Target, an Actinomycetota protein containing a pyridoxamine 5'-phosphate oxidase N-terminal domain: MAIADEQFISFTTFRRSGEAVATPTWVVAVSDGRVGFWTAMDTGKTKRLAHTPRVLLQPSDRRGKVKDSTTPVEGTAEMVRSGALFDEVQGRVREKYGFMTKVTKVLSTLGPQGRKGLTYADTVVLVRLAEQAG

Starting nanobody, numbered sequentially along the chain: QLQLVESGGGLVQAGGSMRLSCAASGTISDYVVGWHRQAPGKQRELVAKIFRDRTDYDDSVKGRFTISRDNTKNTVYLQMNSLKVEDTAVYYCAAEPESMPGALYWGQGTQVTVSS

Folding the sequences together gives this model.
Amino acid sequence: MAIADEQFISFTTFRRSGEAVATPTWVVAVSDGRVGFWTAMDTGKTKRLAHTPRVLLQPSDRRGKVKDSTTPVEGTAEMVRSGALFDEVQGRVREKYGFMTKVTKVLSTLGPQGRKGLTYADTVVLVRLAEQAG
Amino acid sequence: QLQLVESGGGLVQAGGSMRLSCAASGTISDYVVGWHRQAPGKQRELVAKIFRDRTDYDDSVKGRFTISRDNTKNTVYLQMNSLKVEDTAVYYCAAEPESMPGALYWGQGTQVTVSS
């Protein structure tokens, strides 16, 4: 039931206006008690996190449909692009999900220039979850 | 949930132009989006892809095809100019969340037929 045990989460970030934007992401446990996932800098979610670190996480399917009878968990996100926690999350994501990239074609690596210009996992998001309201 | 619907295919004379659209049901700014095509008897192949401000093209279409994106309409376009008979194929839109490699989503496809 823990967020880190889910295969997929709906990860919500906020525009300056307060508008919520939810995207599906992977999730792993982090040794410091947070949860984390990898992403690319200069995406919608990382731009929103740069000004608003409040997030919501909710269990979902791979397309981001939230699971019945669940509620969002609030958290506070930060982004790291190097260092021990970056390396830890990169490793944990590859361990938990690496088989998915081996058995399916991926747009991030397809095409003649796929290996040369499209390395998307250059950023790690770390999220400290708030205690759930009971 | 992201759903993709292609449109704009049809019959066109060689040397002509056609624009395909891929309408997404939600925000696409966090997705790698690509156009693939499958000609009769051939394997499906990537034609063009776009992520943020970066585009990539198969050599067979460089200079003739342009991929673009309108994030306010959640739509990706493929402008096809100087069409050749060998461009005849079913064209598929595909999307992948940039953070979840391997979670590729496909549209239903649209037929493009180039006659000589």

The site on the target combined a polar stretch from Thr39 to Lys45, a largely hydrophobic patch around Phe8, Pro24 and Trp26, and further contacts at Arg63, Leu107 and Tyr120. The nanobody engaged it mostly through CDR3, supported by CDR1 and CDR2. All structures and outcomes here were computed, and none came from an assay.

The first variant paired S29D with E98D and came out ahead of the starting design in the prediction. In CDR3, the shorter Asp98 kept the glutamate's hydrogen bond to target Thr39 and salt bridge with Lys45, while trading contact with Ala40 for a hydrogen bond to Thr43. In CDR1, Asp29 made a backbone hydrogen bond with target Gly44, where serine had lacked a steady partner. Either could have been responsible, and both were carried forward in the current lead.

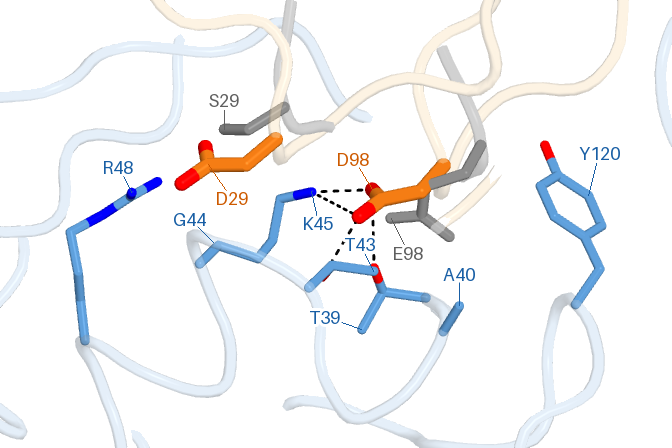
E98D and S29D, with old side chains in gray, new ones in orange, and target residues including Thr39, Gly44 and Lys45 in blue. Here and below, any dashes link polar atoms that lie close in one sampled model; only those that persist from model to model count as bonds in the text.

P101A left predicted affinity about the same. The CDR3 proline had rested against target Trp26 and Val106, and alanine retained the Trp26 contact, suggesting that the ring was dispensable. The lead kept its proline.

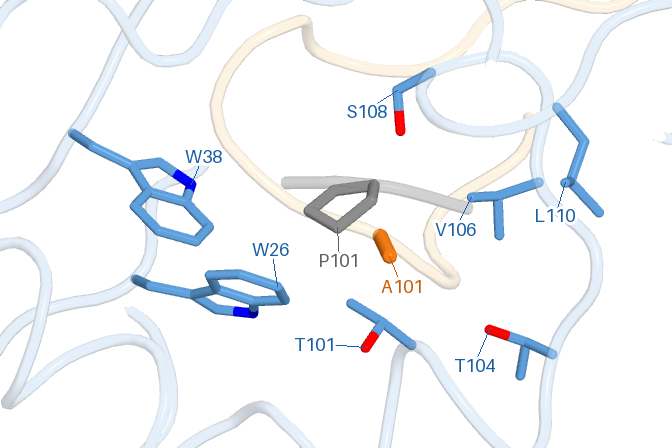
P101A beside target Trp26, Trp38 and Val106.

With P97L, the modelled interface deteriorated. Leucine reached target Thr23 and Pro24, but the proline's backbone hydrogen bond to target Tyr120 disappeared. Proline may have held CDR3 in a useful shape, and it stayed.

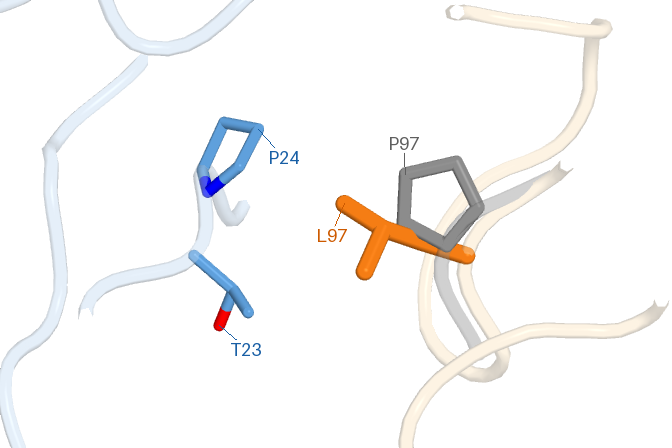
P97L with target Thr23 and Pro24.

D30K came out far behind in the prediction and was dropped. In the current lead, Asp30 of CDR1 formed salt bridges with target Lys45 and Arg48 and a hydrogen bond to the Lys45 backbone. The lysine variant could not be placed reliably, plausibly because it brought a positive charge to an already positive patch.

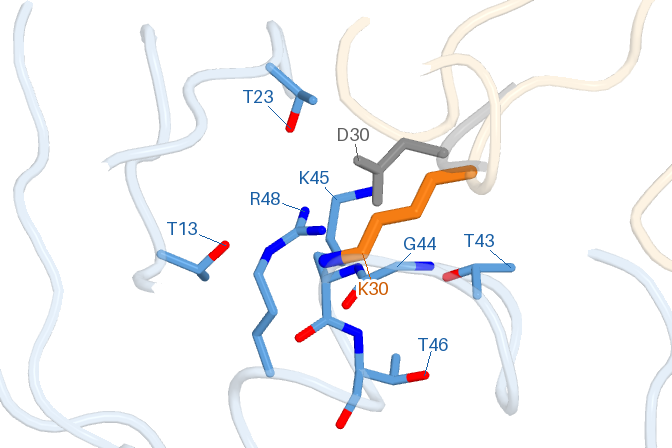
D30K laid onto the earlier design's pose, near target Gly44, Lys45 and Arg48.

Combining D98L, G102Q and L104E in CDR3 was computed to be strongly unfavorable. Leu98 lay against target Ala40 and Tyr120, giving up the aspartate's bonds to Thr39, Thr43 and Lys45, and the binder shifted. Gln102 gained contacts that glycine had lacked, including a hydrogen bond to target Trp26, while Glu104 lost the leucine's packing against target Arg62. Losing the polar network was a likely cause, though not an isolated one, and none of the three was kept.

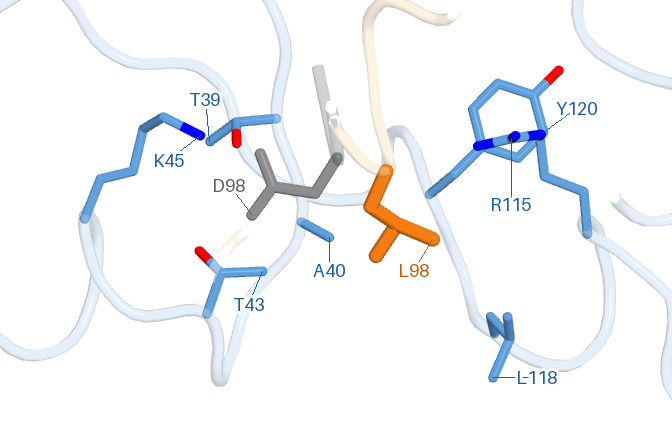
D98L among target Thr39, Ala40, Thr43, Lys45 and Tyr120.

Predicted affinity increased with A103I, which joined the current lead. The CDR3 alanine had only grazed target Arg62, and isoleucine merely brushed target Arg62 and Met100, so direct contact explained little. The bulkier side chain may have adjusted the loop's seating: binder Asp98 gained packing against target Ala40, and binder Ser99 against target Thr25, although binder Leu104 lost its contacts.

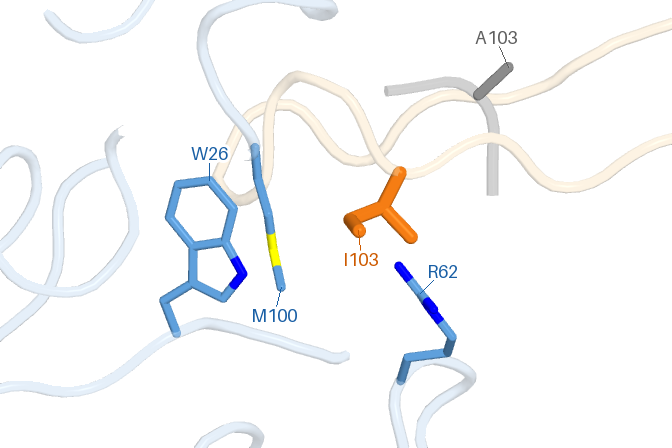
A103I, with the old binder laid onto the new pose, near target Trp26, Arg62 and Met100.

A variant carrying F51W, R54F and S99L fell behind in the prediction and was set aside. In CDR2, Trp51 added target Tyr120 to the phenylalanine's contacts, and Phe54 found target Pro112 where arginine had no stable contact. Leu99 packed more widely than serine but lost its hydrogen bond to the target Pro24 backbone, and binder Asp98 lost its bond to target Thr39. The extra hydrophobic contact apparently did not repay those losses.

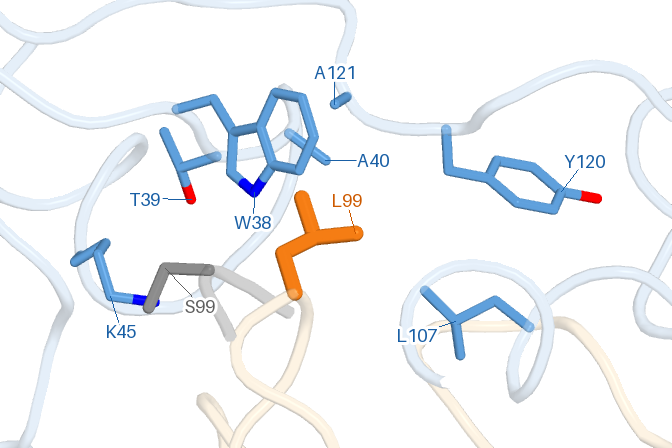
S99L surrounded by target Trp38, Thr39, Ala40 and Tyr120.

R54F, P97W and M100S together were expected to hurt badly, and the lead was unchanged. No dependable binding pose emerged. The binder's Met100 had nestled against target Phe8, Pro24, Thr25 and Trp26, a surface that a small polar serine would cover poorly. Tryptophan could also have disturbed the loop at position 97, where proline had only skimmed target Pro24, so the blame could not be assigned.

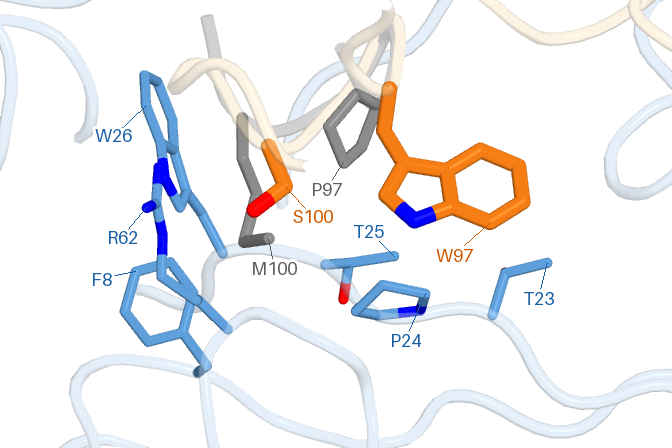
M100S and P97W with target Phe8, Pro24, Thr25 and Trp26.

S99H alone decreased predicted affinity sharply and was rejected. The contacts did not explain this, since histidine preserved the serine's hydrogen bonds to target Pro24 and Trp38 and its packing against Thr25 and Thr39. Taken with the Leu99 variant, the result suggested limited room between these target strands.

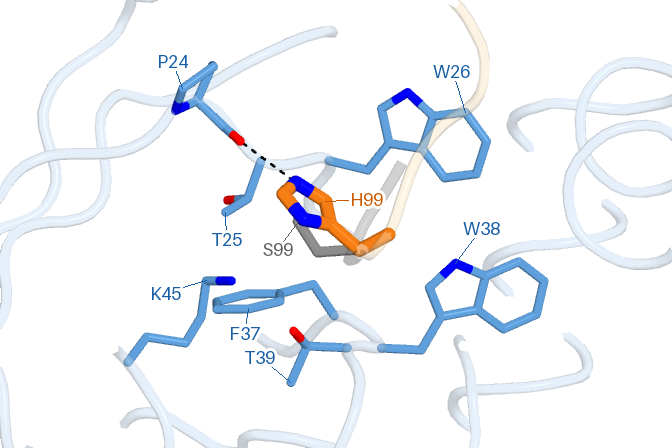
S99H next to target Pro24, Thr25, Trp38 and Thr39.

The modelled interface deteriorated when E96Q was combined with the reversions D29S and I103A. Gln96 in CDR3 still touched target Leu107 but lost the glutamate's hydrogen bonds to Ser108. Ala103 lost the isoleucine's light contacts, while Ser29 hydrogen-bonded to target Gly44, against which aspartate had packed. Undoing A103I probably contributed, leaving the cost of E96Q uncertain, and the lead stood.

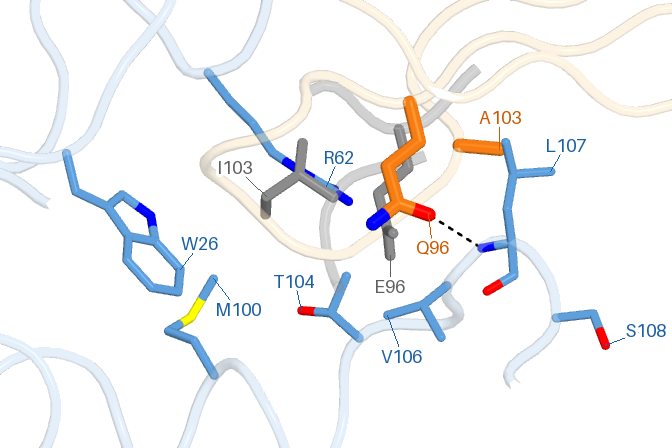
E96Q and I103A with target Arg62, Met100, Leu107 and Ser108.

M100F with Y105L was computed to be unfavorable and was not adopted. Phe100 covered the same patch as methionine and also reached target Arg62. Leu105, however, lost the tyrosine's hydrogen bond to the target Arg62 backbone and its packing against Arg63, and the binder moved. Either that loss or the fit of a rigid ring at position 100 could have been the cause.

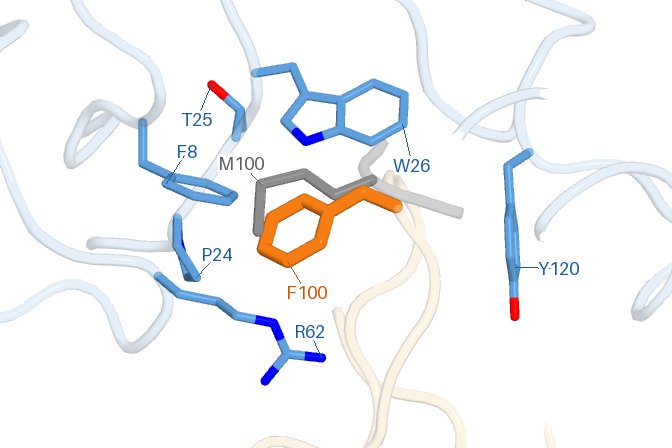
M100F against target Phe8, Pro24, Trp26 and Arg62.

G102T came out behind the current lead in the prediction. Glycine had made glancing contact with target Thr104, whereas threonine found no lasting partner, and the binder's Gln1 and Leu2 let go of target Arg63. A branched residue may have restricted this part of CDR3, and glycine was retained.

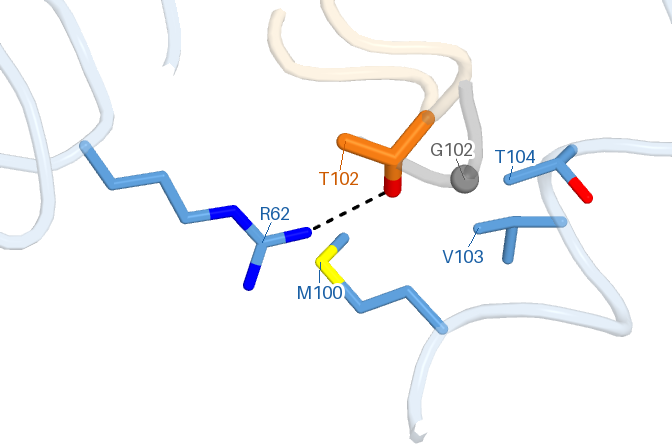
G102T near target Arg62, Met100 and Thr104.

Predicted affinity decreased with D30N, so Asp30 stayed. Asparagine packed against the same target residues and still hydrogen-bonded to Lys45, but could not form the salt bridges with Lys45 and Arg48. Because the two side chains are so alike in shape, this pointed to charge, consistent with the larger penalty for lysine.

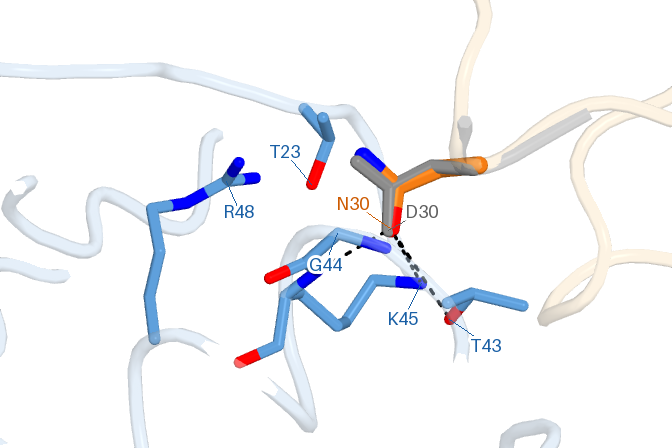
D30N facing target Thr23, Gly44, Lys45 and Arg48.

The same substitution one position earlier, D29N, came out about level in the prediction and was not carried forward. Asp29 had simply leaned on target Gly44, and asparagine lightly touched Thr43 and Gly44. With no salt bridge to lose in that lead, charge seemed to matter much less here.

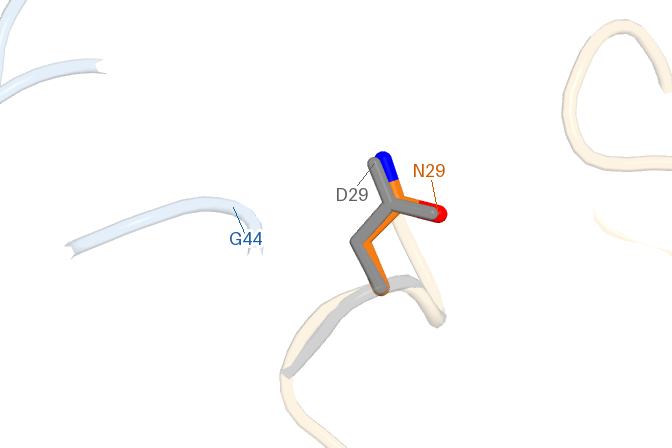
D29N beside target Gly44.

Under V32L and D98F, the modelled interface deteriorated greatly, and both were discarded. Phe98 exchanged the aspartate's hydrogen bonds and salt bridge for packing along target Leu118 to Tyr120. Leu32 in CDR1 kept target Leu107 but traded Tyr120 for Leu110, and the pose changed. As with Leu98, a hydrophobic residue seemed a poor partner for target Thr39 and Lys45, although neither was tested alone.

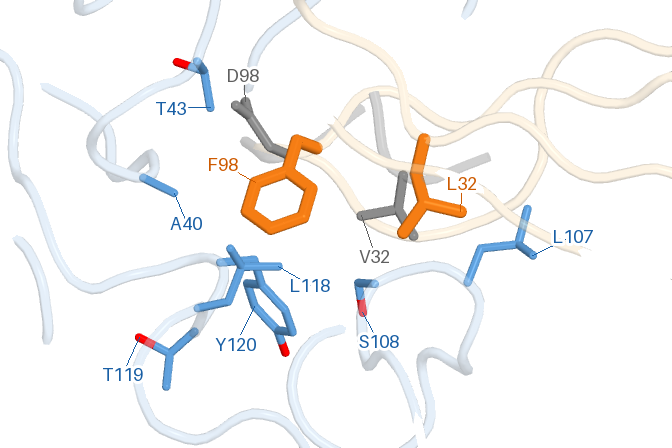
D98F and V32L with target Ala40, Leu107, Leu118 and Tyr120.

V32I, G34Y and R52I together increased predicted affinity and were kept. Ile32 held the valine's contact with target Tyr120 but not Leu107, and Tyr34 grazed target Ser108 where glycine had grazed Leu107. Ile52 stayed against target Asp42, losing the arginine's hydrogen bond to the Met41 backbone. Elsewhere, binder Thr27, Leu46 and Lys49 gained contacts with target Val21, Leu110 and Ser108, respectively, while Asp98 lost its bond to target Thr43. The benefit may therefore have been indirect, and no single substitution could be credited.

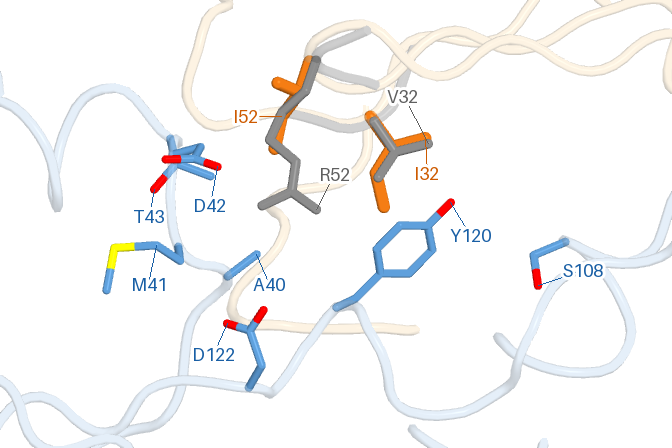
R52I and V32I with target Met41, Asp42, Ser108 and Tyr120.

That variant was the best overall, far ahead of the start in the prediction and with a confidently modelled interface. It carried S29D, V32I, G34Y, R52I, E98D and A103I.

Final nanobody: QLQLVESGGGLVQAGGSMRLSCAASGTIDDYIVYWHRQAPGKQRELVAKIFIDRTDYDDSVKGRFTISRDNTKNTVYLQMNSLKVEDTAVYYCAAEPDSMPGILYWGQGTQVTVSS

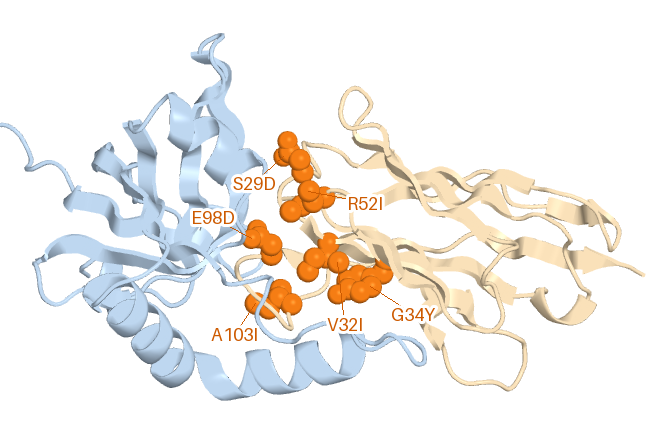
The whole final complex, with the target in pale blue, the binder in pale orange, and side chains that differ from the start as orange spheres.

For this target, the predictions favored acidic residues at binder positions 30 and 98: Asp30 facing target Lys45 and Arg48, and Asp98 bonding to target Thr39 and Lys45. Position 29 tolerated a neutral amide. In CDR3 they favored proline at 97, a small serine at 99, glycine at 102 and isoleucine at 103, which ended up against target Phe8 and Met100, while 101 accepted proline or alanine.

Evidence from combined substitutions was less direct, but supported methionine at binder position 100 on the target's Phe8 and Trp26 patch, tyrosine at 105 beside target Arg63, and the binder's Ile32, Tyr34 and Ile52 as a set. The predictions argued against neutralizing or reversing the charge at 30, adding bulk at 97, 99 or 102, and trading the polar bonds at 98 for hydrophobic contact.